# Nanobody mutations against a Clostridiaceae putative Se/S carrier protein-like domain

The target was the putative Se/S carrier protein-like domain-containing protein from Clostridiaceae bacterium.

Target sequence: MEYLIIVFDTTGFAMQAESFFKTKLIKYEIMPTPREISLSCGISIRLDSSNLDFLIECIRGNKIHVKDIFEAVGVGTSRKIKKLDIKIC

Starting nanobody, numbered sequentially along the chain: QVQLQESGGGLVQAGGSLRLSCAASGGTDSLRTMAWFRQAPGKAREFAAGIRLISKGTDYEDSVKGRFTISRDNAKNTMYLQMNSLKPEDTAVYYCAAAEGYILAGKYRVEDFDYWGKGTQVTVSS

The predicted pose of the binder on its target:
Amino acid sequence: MEYLIIVFDTTGFAMQAESFFKTKLIKYEIMPTPREISLSCGISIRLDSSNLDFLIECIRGNKIHVKDIFEAVGVGTSRKIKKLDIKIC
Amino acid sequence: QVQLQESGGGLVQAGGSLRLSCAASGGTDSLRTMAWFRQAPGKAREFAAGIRLISKGTDYEDSVKGRFTISRDNAKNTMYLQMNSLKPEDTAVYYCAAAEGYILAGKYRVEDFDYWGKGTQVTVSS
């Protein structure tokens, strides 16, 4: 199972992104930020991997303000999380 | 570590079709973008078609759009380029390229790619 985890600098940016995804009818889930990414509690958004190009375009267009995007593969204790190296030209 | 091997090139008459394959092996789990580049005689190596492996989004150089289709079989770690309505100006060496970076651009550059195949010759006669 592959999915995206979006992390934010503030709760406000997370709520803004959630509202935007809801308006665009994007399937999303609110989740606690994984401990692999941050030891502090925080709010992250989970998206299906097919949304990655749309997500990047939204960031580039300043529709949402994202700190980092991670890809997640696997479930439970086998889950691996990797920060995406995204190049926008 | 990552190795790319092209196949499927050859000689074809104008208007014909060819299907190129690029088999990837080695540490392919790290790959995020793959592409086909081509180099015509006396010209620089230039982007033809690209595919992003997470979203499965694709991009095409304008002169091949509508005629070429890039795709990937994840189970076989193989990328394909279906080339239809071939023209003499499509004559070139076609290179498979792969990158660990996730590249979202309308135009891909040679320096953005980490791994390259040896190329396969496509010759389109009139």

All structures and binding outcomes described here were computed, not measured.

## F113L

The nanobody's F113, in CDR3, made no steady contact with the target. F113L scored above the starting design and became the current lead. Leucine also stayed clear of the target, so the contacts did not explain the gain.

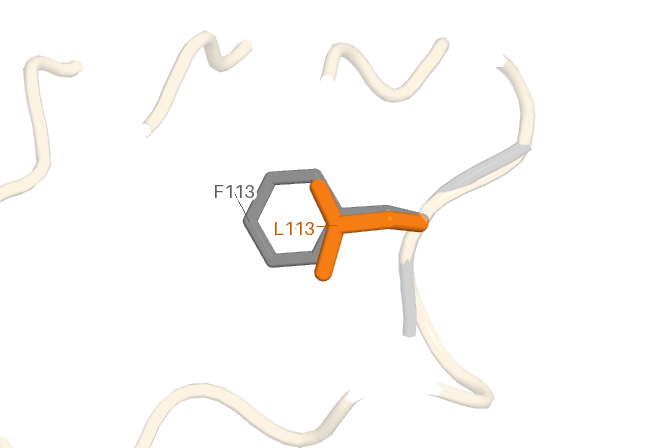
F113L, with no target residue close enough to draw; close-ups show old side chains in gray, new ones in orange and target residues in blue. Here and below, any dashes link polar atoms that lie close in one sampled model; only those that persist from model to model count as bonds in the text.

## S55Y

In CDR2, S55 rested against target S50 and hydrogen-bonded to D53 on a target helix. The mutant was a far poorer predicted binder and was discarded. It could not be placed reliably, perhaps because tyrosine was too bulky to reproduce serine's short-range bond.

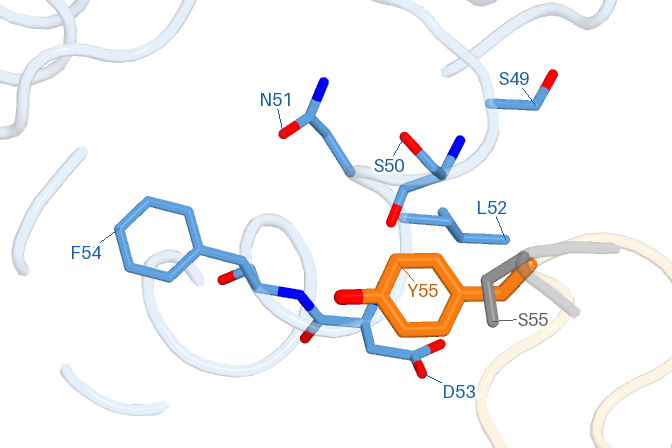
S55Y beside target S50, L52 and D53.

## R52N/L104Y

R52 in CDR2 formed a salt bridge with target D53, while L104 in CDR3 lay against target I56 and I88. The pair scored far below the lead, with no dependable binding arrangement. Asparagine lacks the charge for a salt bridge, but this mutant alone could not separate the mutations' effects.

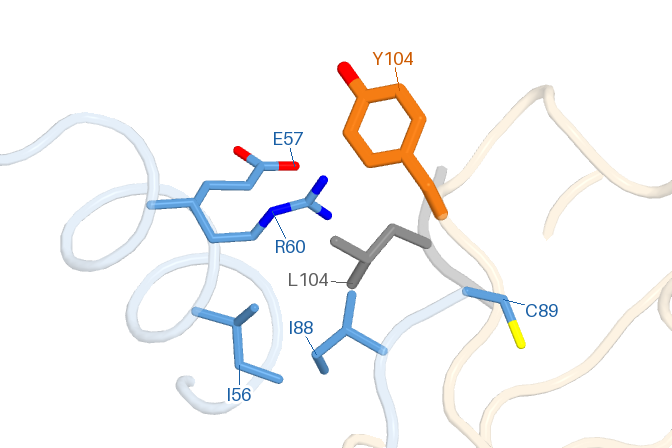
L104Y near target I56, E57, R60 and I88.

## I54D/I103P

I54 in CDR2 contacted target L52 and L84, and I103 in CDR3 touched target C89. Replacing both was predicted to be strongly deleterious and left the complex poorly defined. A charge among leucines, or a proline in a segment paired with the target's backbone, could each have been responsible.

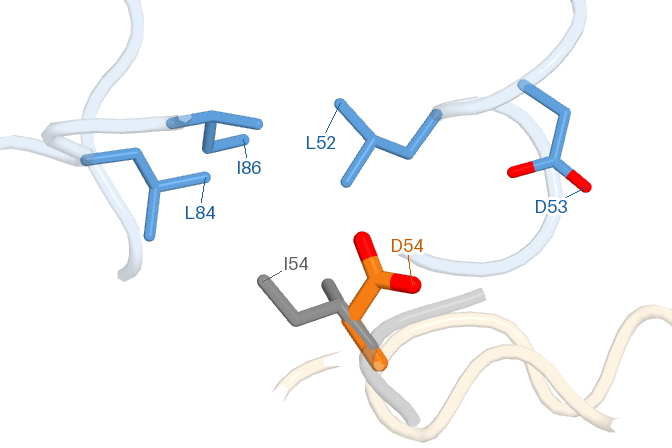
I54D near target L52, D53, L84 and I86.

## G101A

G101 in CDR3 only grazed target K87 and C89. G101A was predicted to be neutral and was not retained. Alanine brushed target D85, and the nanobody's L104 gained a backbone hydrogen bond with target C89, so the methyl group appeared to be accommodated without benefit.

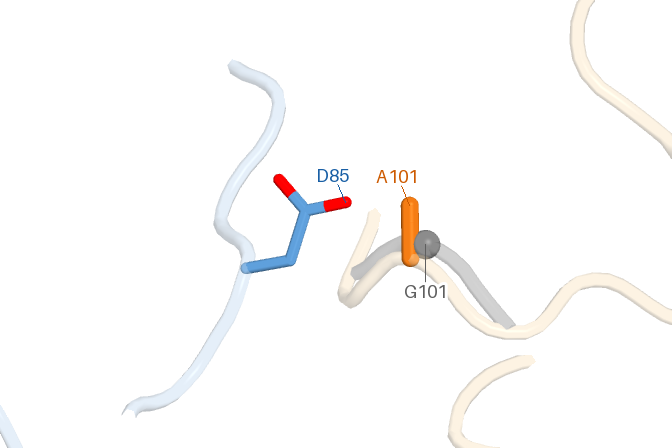
G101A beside target D85.

## S55Q/L104D

These mutations replaced the serine bonded to target D53 and the leucine lying on target I56 and I88. The mutant underperformed severely in silico and had no reliable placement. Glutamine may have been too long, and aspartate would have put a charge near nonpolar residues and the target's acidic E57.

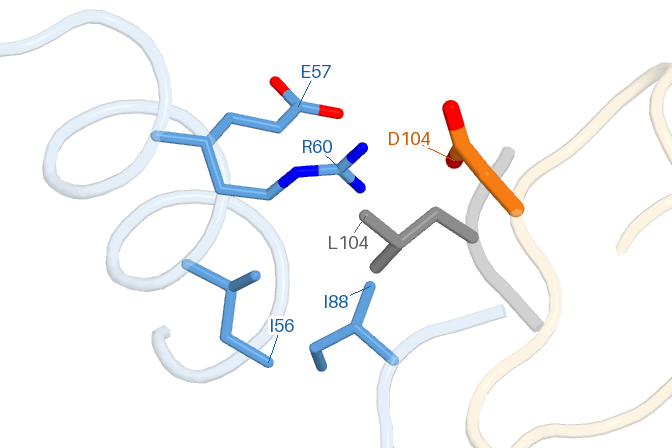
L104D near target I56, E57, R60 and I88.

## Y102I

Y102 in CDR3 nestled against target L52, D53, I56 and I86, hydrogen-bonded to D53, and paired its backbone with target K87 and C89. Y102I scored far below the lead. No convincing complex emerged, suggesting that hydrophobicity could not replace the ring and hydroxyl.

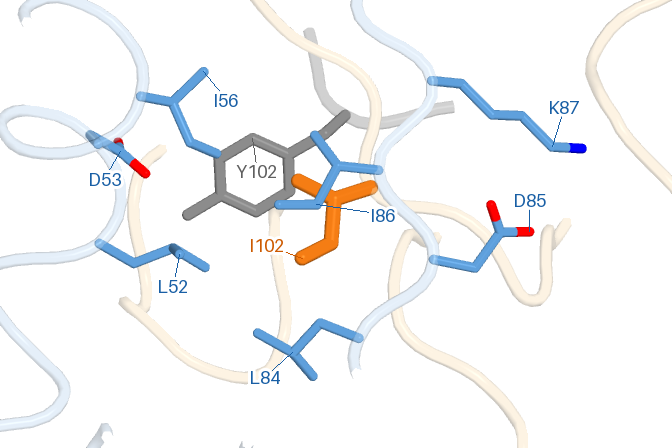
Y102I among target L52, D53, I56 and I86.

## S55K

Lysine replaced the serine that touched target S50 and bonded to D53. This was predicted to destabilize the complex greatly, and the nanobody's position became uncertain. Although a positive charge might complement D53, short reach apparently mattered more.

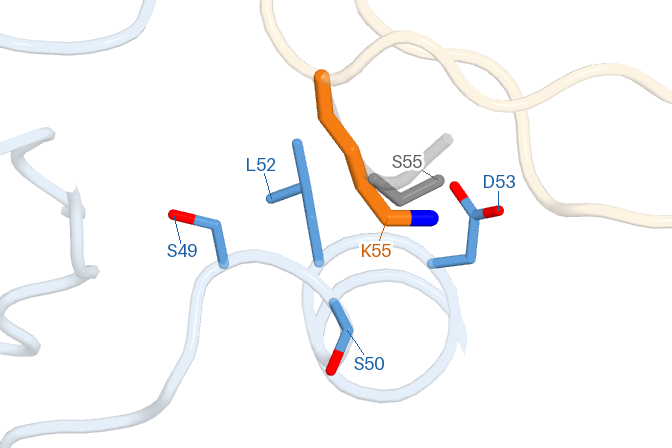
S55K near target S49, S50, L52 and D53.

## Y102M

Methionine replaced the tyrosine that contacted target L52, I56 and I86 and bonded to D53. The mutant was a much poorer predicted binder, without a trustworthy placement. Like isoleucine, flexible methionine offered neither a flat ring nor a hydroxyl, which probably accounted for the loss.

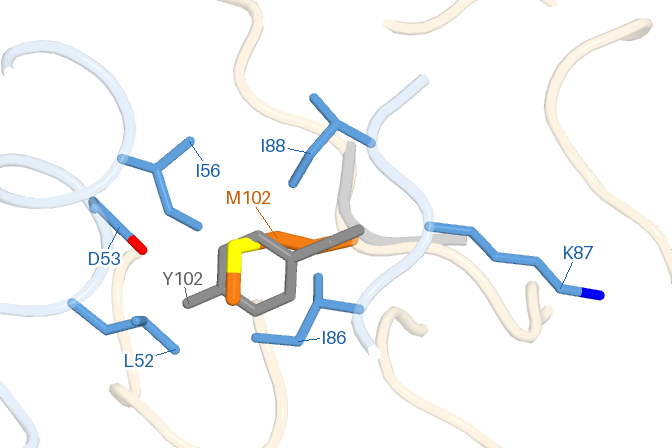
Y102M among target L52, D53, I56 and I86.

## L104T

The nanobody's L104 sat on target I56 and I88. L104T scored below the lead, which still carried only F113L. Threonine kept the I56 contact and hydrogen-bonded to target R60 and the K87 backbone, but lost I88. The polar bonds seemingly did not compensate for a smaller packing surface.

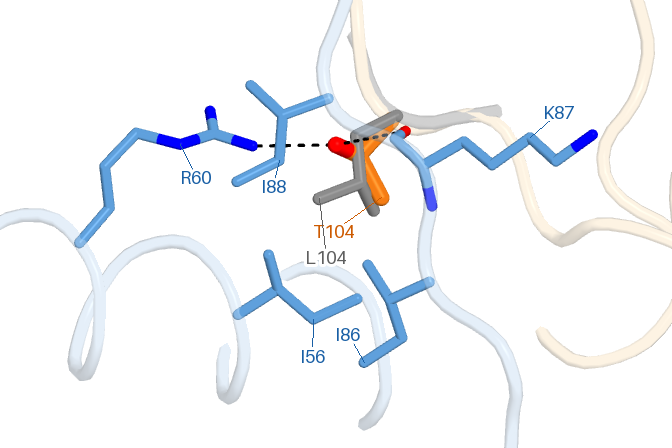
L104T near target I56, R60, K87 and I88.

## L104Y

The leucine on target I56 and I88 was next changed to tyrosine alone. The mutant outperformed the lead in silico and replaced it. Y104 spread across D53, I56, E57 and R60 of the target helix, hydrogen-bonded to E57, and paired its backbone with target K87 and C89; the nanobody's Y102 also reached target L84. A broad ring with a polar tip plausibly suited this partly charged surface. The result also implicated R52N in the earlier R52N/L104Y loss, although R52N was never tested alone.

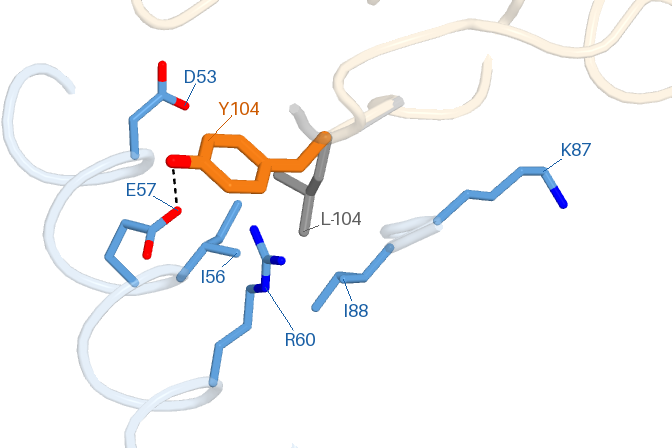
L104Y against target D53, I56, E57 and R60.

## R32K/Y102G

R32 in CDR1 formed a salt bridge with target E71, close to the like-charged K82, while Y102 contacted target L52, I56 and L84 and bonded to D53. Together the mutations were predicted to be highly deleterious, yielding no credible complex. Removing the tyrosine side chain was the likelier cause, given the other results at 102, though R32K may have contributed.

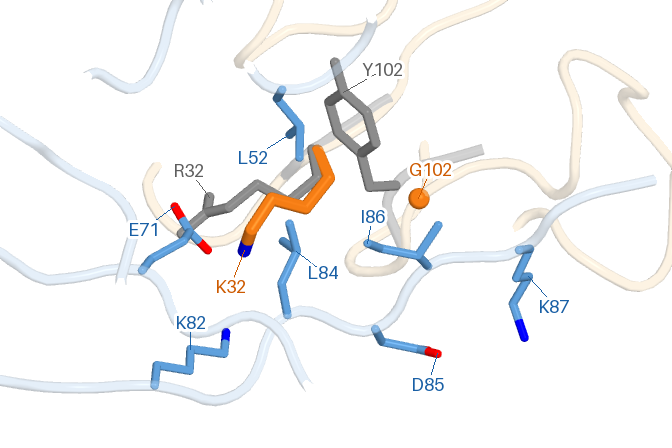
Y102G and R32K with target L52, E71, K82 and L84.

## Y102W

Tryptophan replaced the tyrosine held between target L52, I56 and L84 and bonded to D53. Y102W scored far below the lead and could not be positioned with confidence. Aromatic character was apparently insufficient: the site seemed to require tyrosine's dimensions, its hydroxyl, or both.

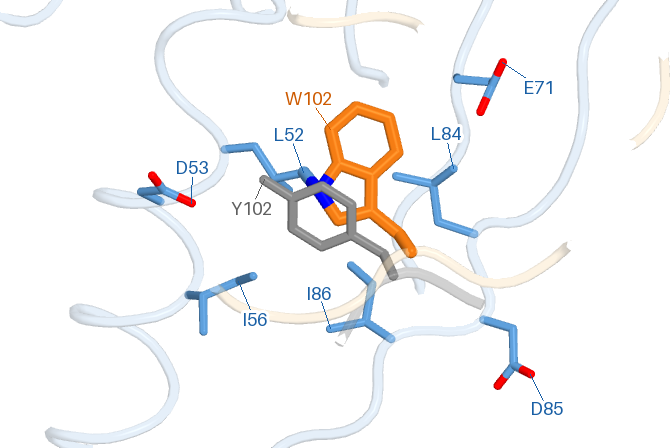
Y102W among target L52, D53, I56 and L84.

## G101A/A105G

In CDR3, G101 made only marginal contact with target D85, and A105 rested on target C89. The double mutant was a better predicted binder and became the current lead. A101 settled against target D85 and K87, G105 scarcely reached C89, and the nanobody's D112 gained a salt bridge with K87, while Y102 lost its contact with target L84. The loop may have reseated along the target strand. G101A had been neutral in an earlier background and A105G was not tested alone, so neither could be credited individually.

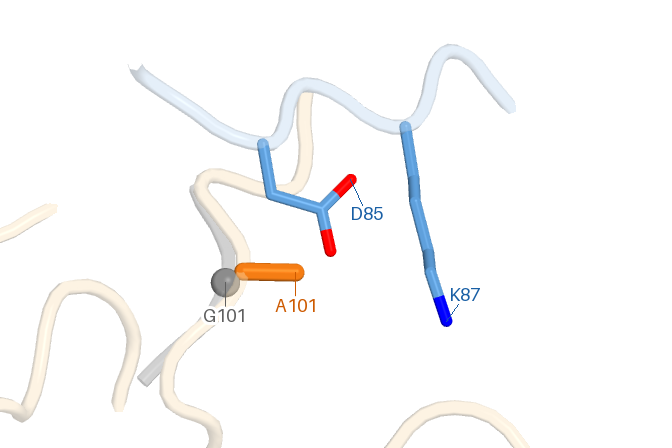
G101A beside target D85 and K87.

## S55H/G105Y

S55 hydrogen-bonded to target D53, whereas G105 lay at the fringe of target C89. This mutant underperformed the lead by a wide margin in silico. Y105 contacted target I56, R60 and I88 and bonded to the E57 backbone, and Y102 and Y104 also gained contacts. However, H55 touched target L52 instead of bonding to D53, R52 stopped packing against D53, and I54 left target L52 and L84. Disruption of CDR2 probably outweighed the additions in CDR3.

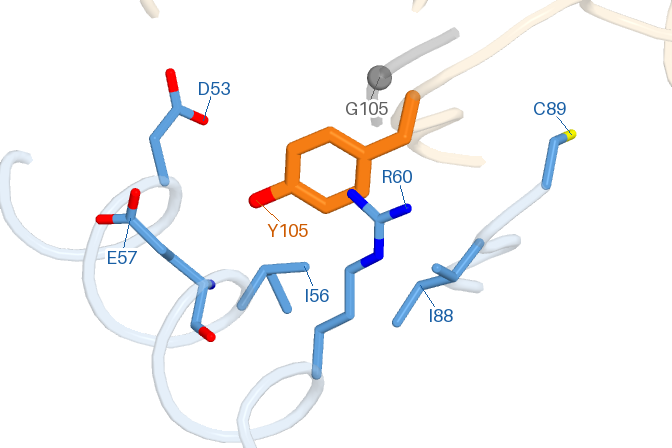
G105Y near target I56, E57, R60 and I88.

## R32K/Y104V

R32 paired with target E71, and Y104 covered target D53, I56, E57 and R60. The mutant scored below the lead. K32 preserved the salt bridge and touched target L84, and I54 gained contact with target S49, but V104 retained only the backbone bonds to target K87 and C89. Lost coverage of the helix was the more likely cause, consistent with L104T.

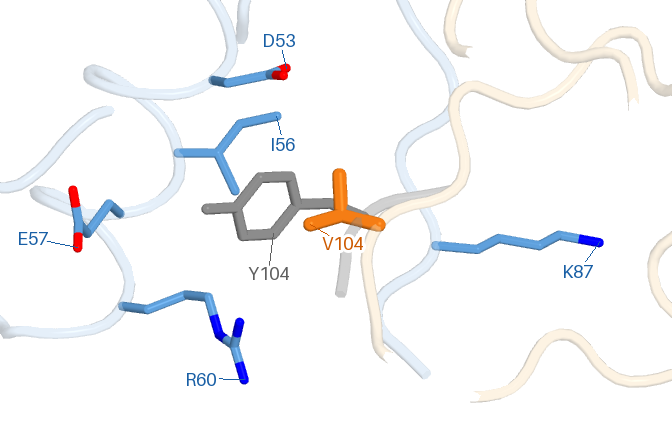
Y104V near target D53, I56, E57 and R60.

## S55R/Y104N

These mutations replaced the serine bonded to target D53 and the tyrosine bonded to target E57. They were predicted to destabilize the complex severely, leaving no reliable arrangement. Either could have been responsible, since both enlarging residue 55 and shrinking residue 104 had accompanied earlier losses.

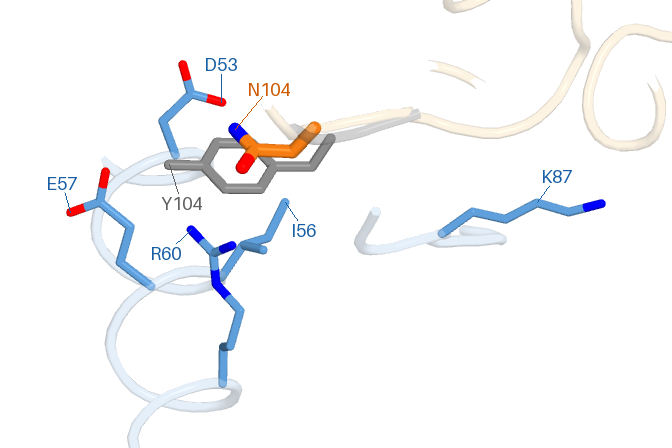
Y104N near target D53, I56, E57 and R60.

## F113L/L104Y/G101A/A105G

The best design carried these four mutations. It scored far above the starting nanobody, and its interface was predicted with confidence.

Final sequence: QVQLQESGGGLVQAGGSLRLSCAASGGTDSLRTMAWFRQAPGKAREFAAGIRLISKGTDYEDSVKGRFTISRDNAKNTMYLQMNSLKPEDTAVYYCAAAEAYIYGGKYRVEDLDYWGKGTQVTVSS

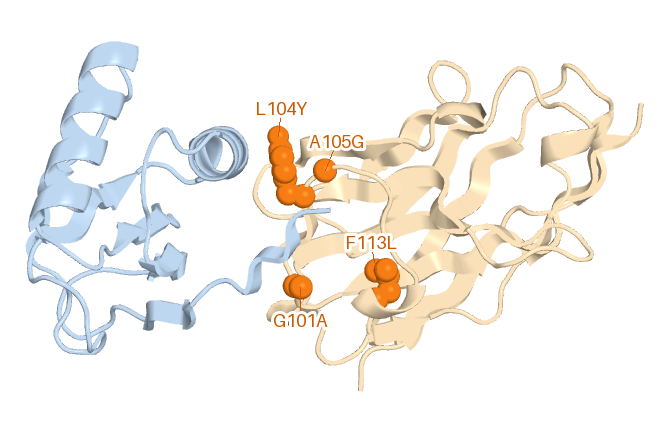
The final complex, with the target in pale blue, the nanobody in pale orange and side chains differing from the start as orange spheres.

The predictions favored a binder whose CDR3 backbone paired with the target's C-terminal segment at D85, K87 and C89 while presenting tyrosines to the neighbouring helix. At binder position 102, only tyrosine was tolerated among the residues tried, contacting target L52, I56 and I86 and bonding to D53. Position 104 favored a large side chain with a polar tip, covering target I56 and reaching E57.

Target D53 was also engaged by the binder's positively charged R52 and small, polar S55. Beside these, hydrophobic I54 covered target L52 and L84, and R32 paired with target E71. Support for the residues at 32, 52 and 54 was less direct, as none was mutated alone. The best design also had small residues at 101 and 105, an acidic D112 opposite target K87, and leucine at 113, away from the interface.

The predictions argued against replacing Y102, enlarging S55, placing small or acidic side chains at 104, and adding CDR3 contacts at the expense of those made by CDR2.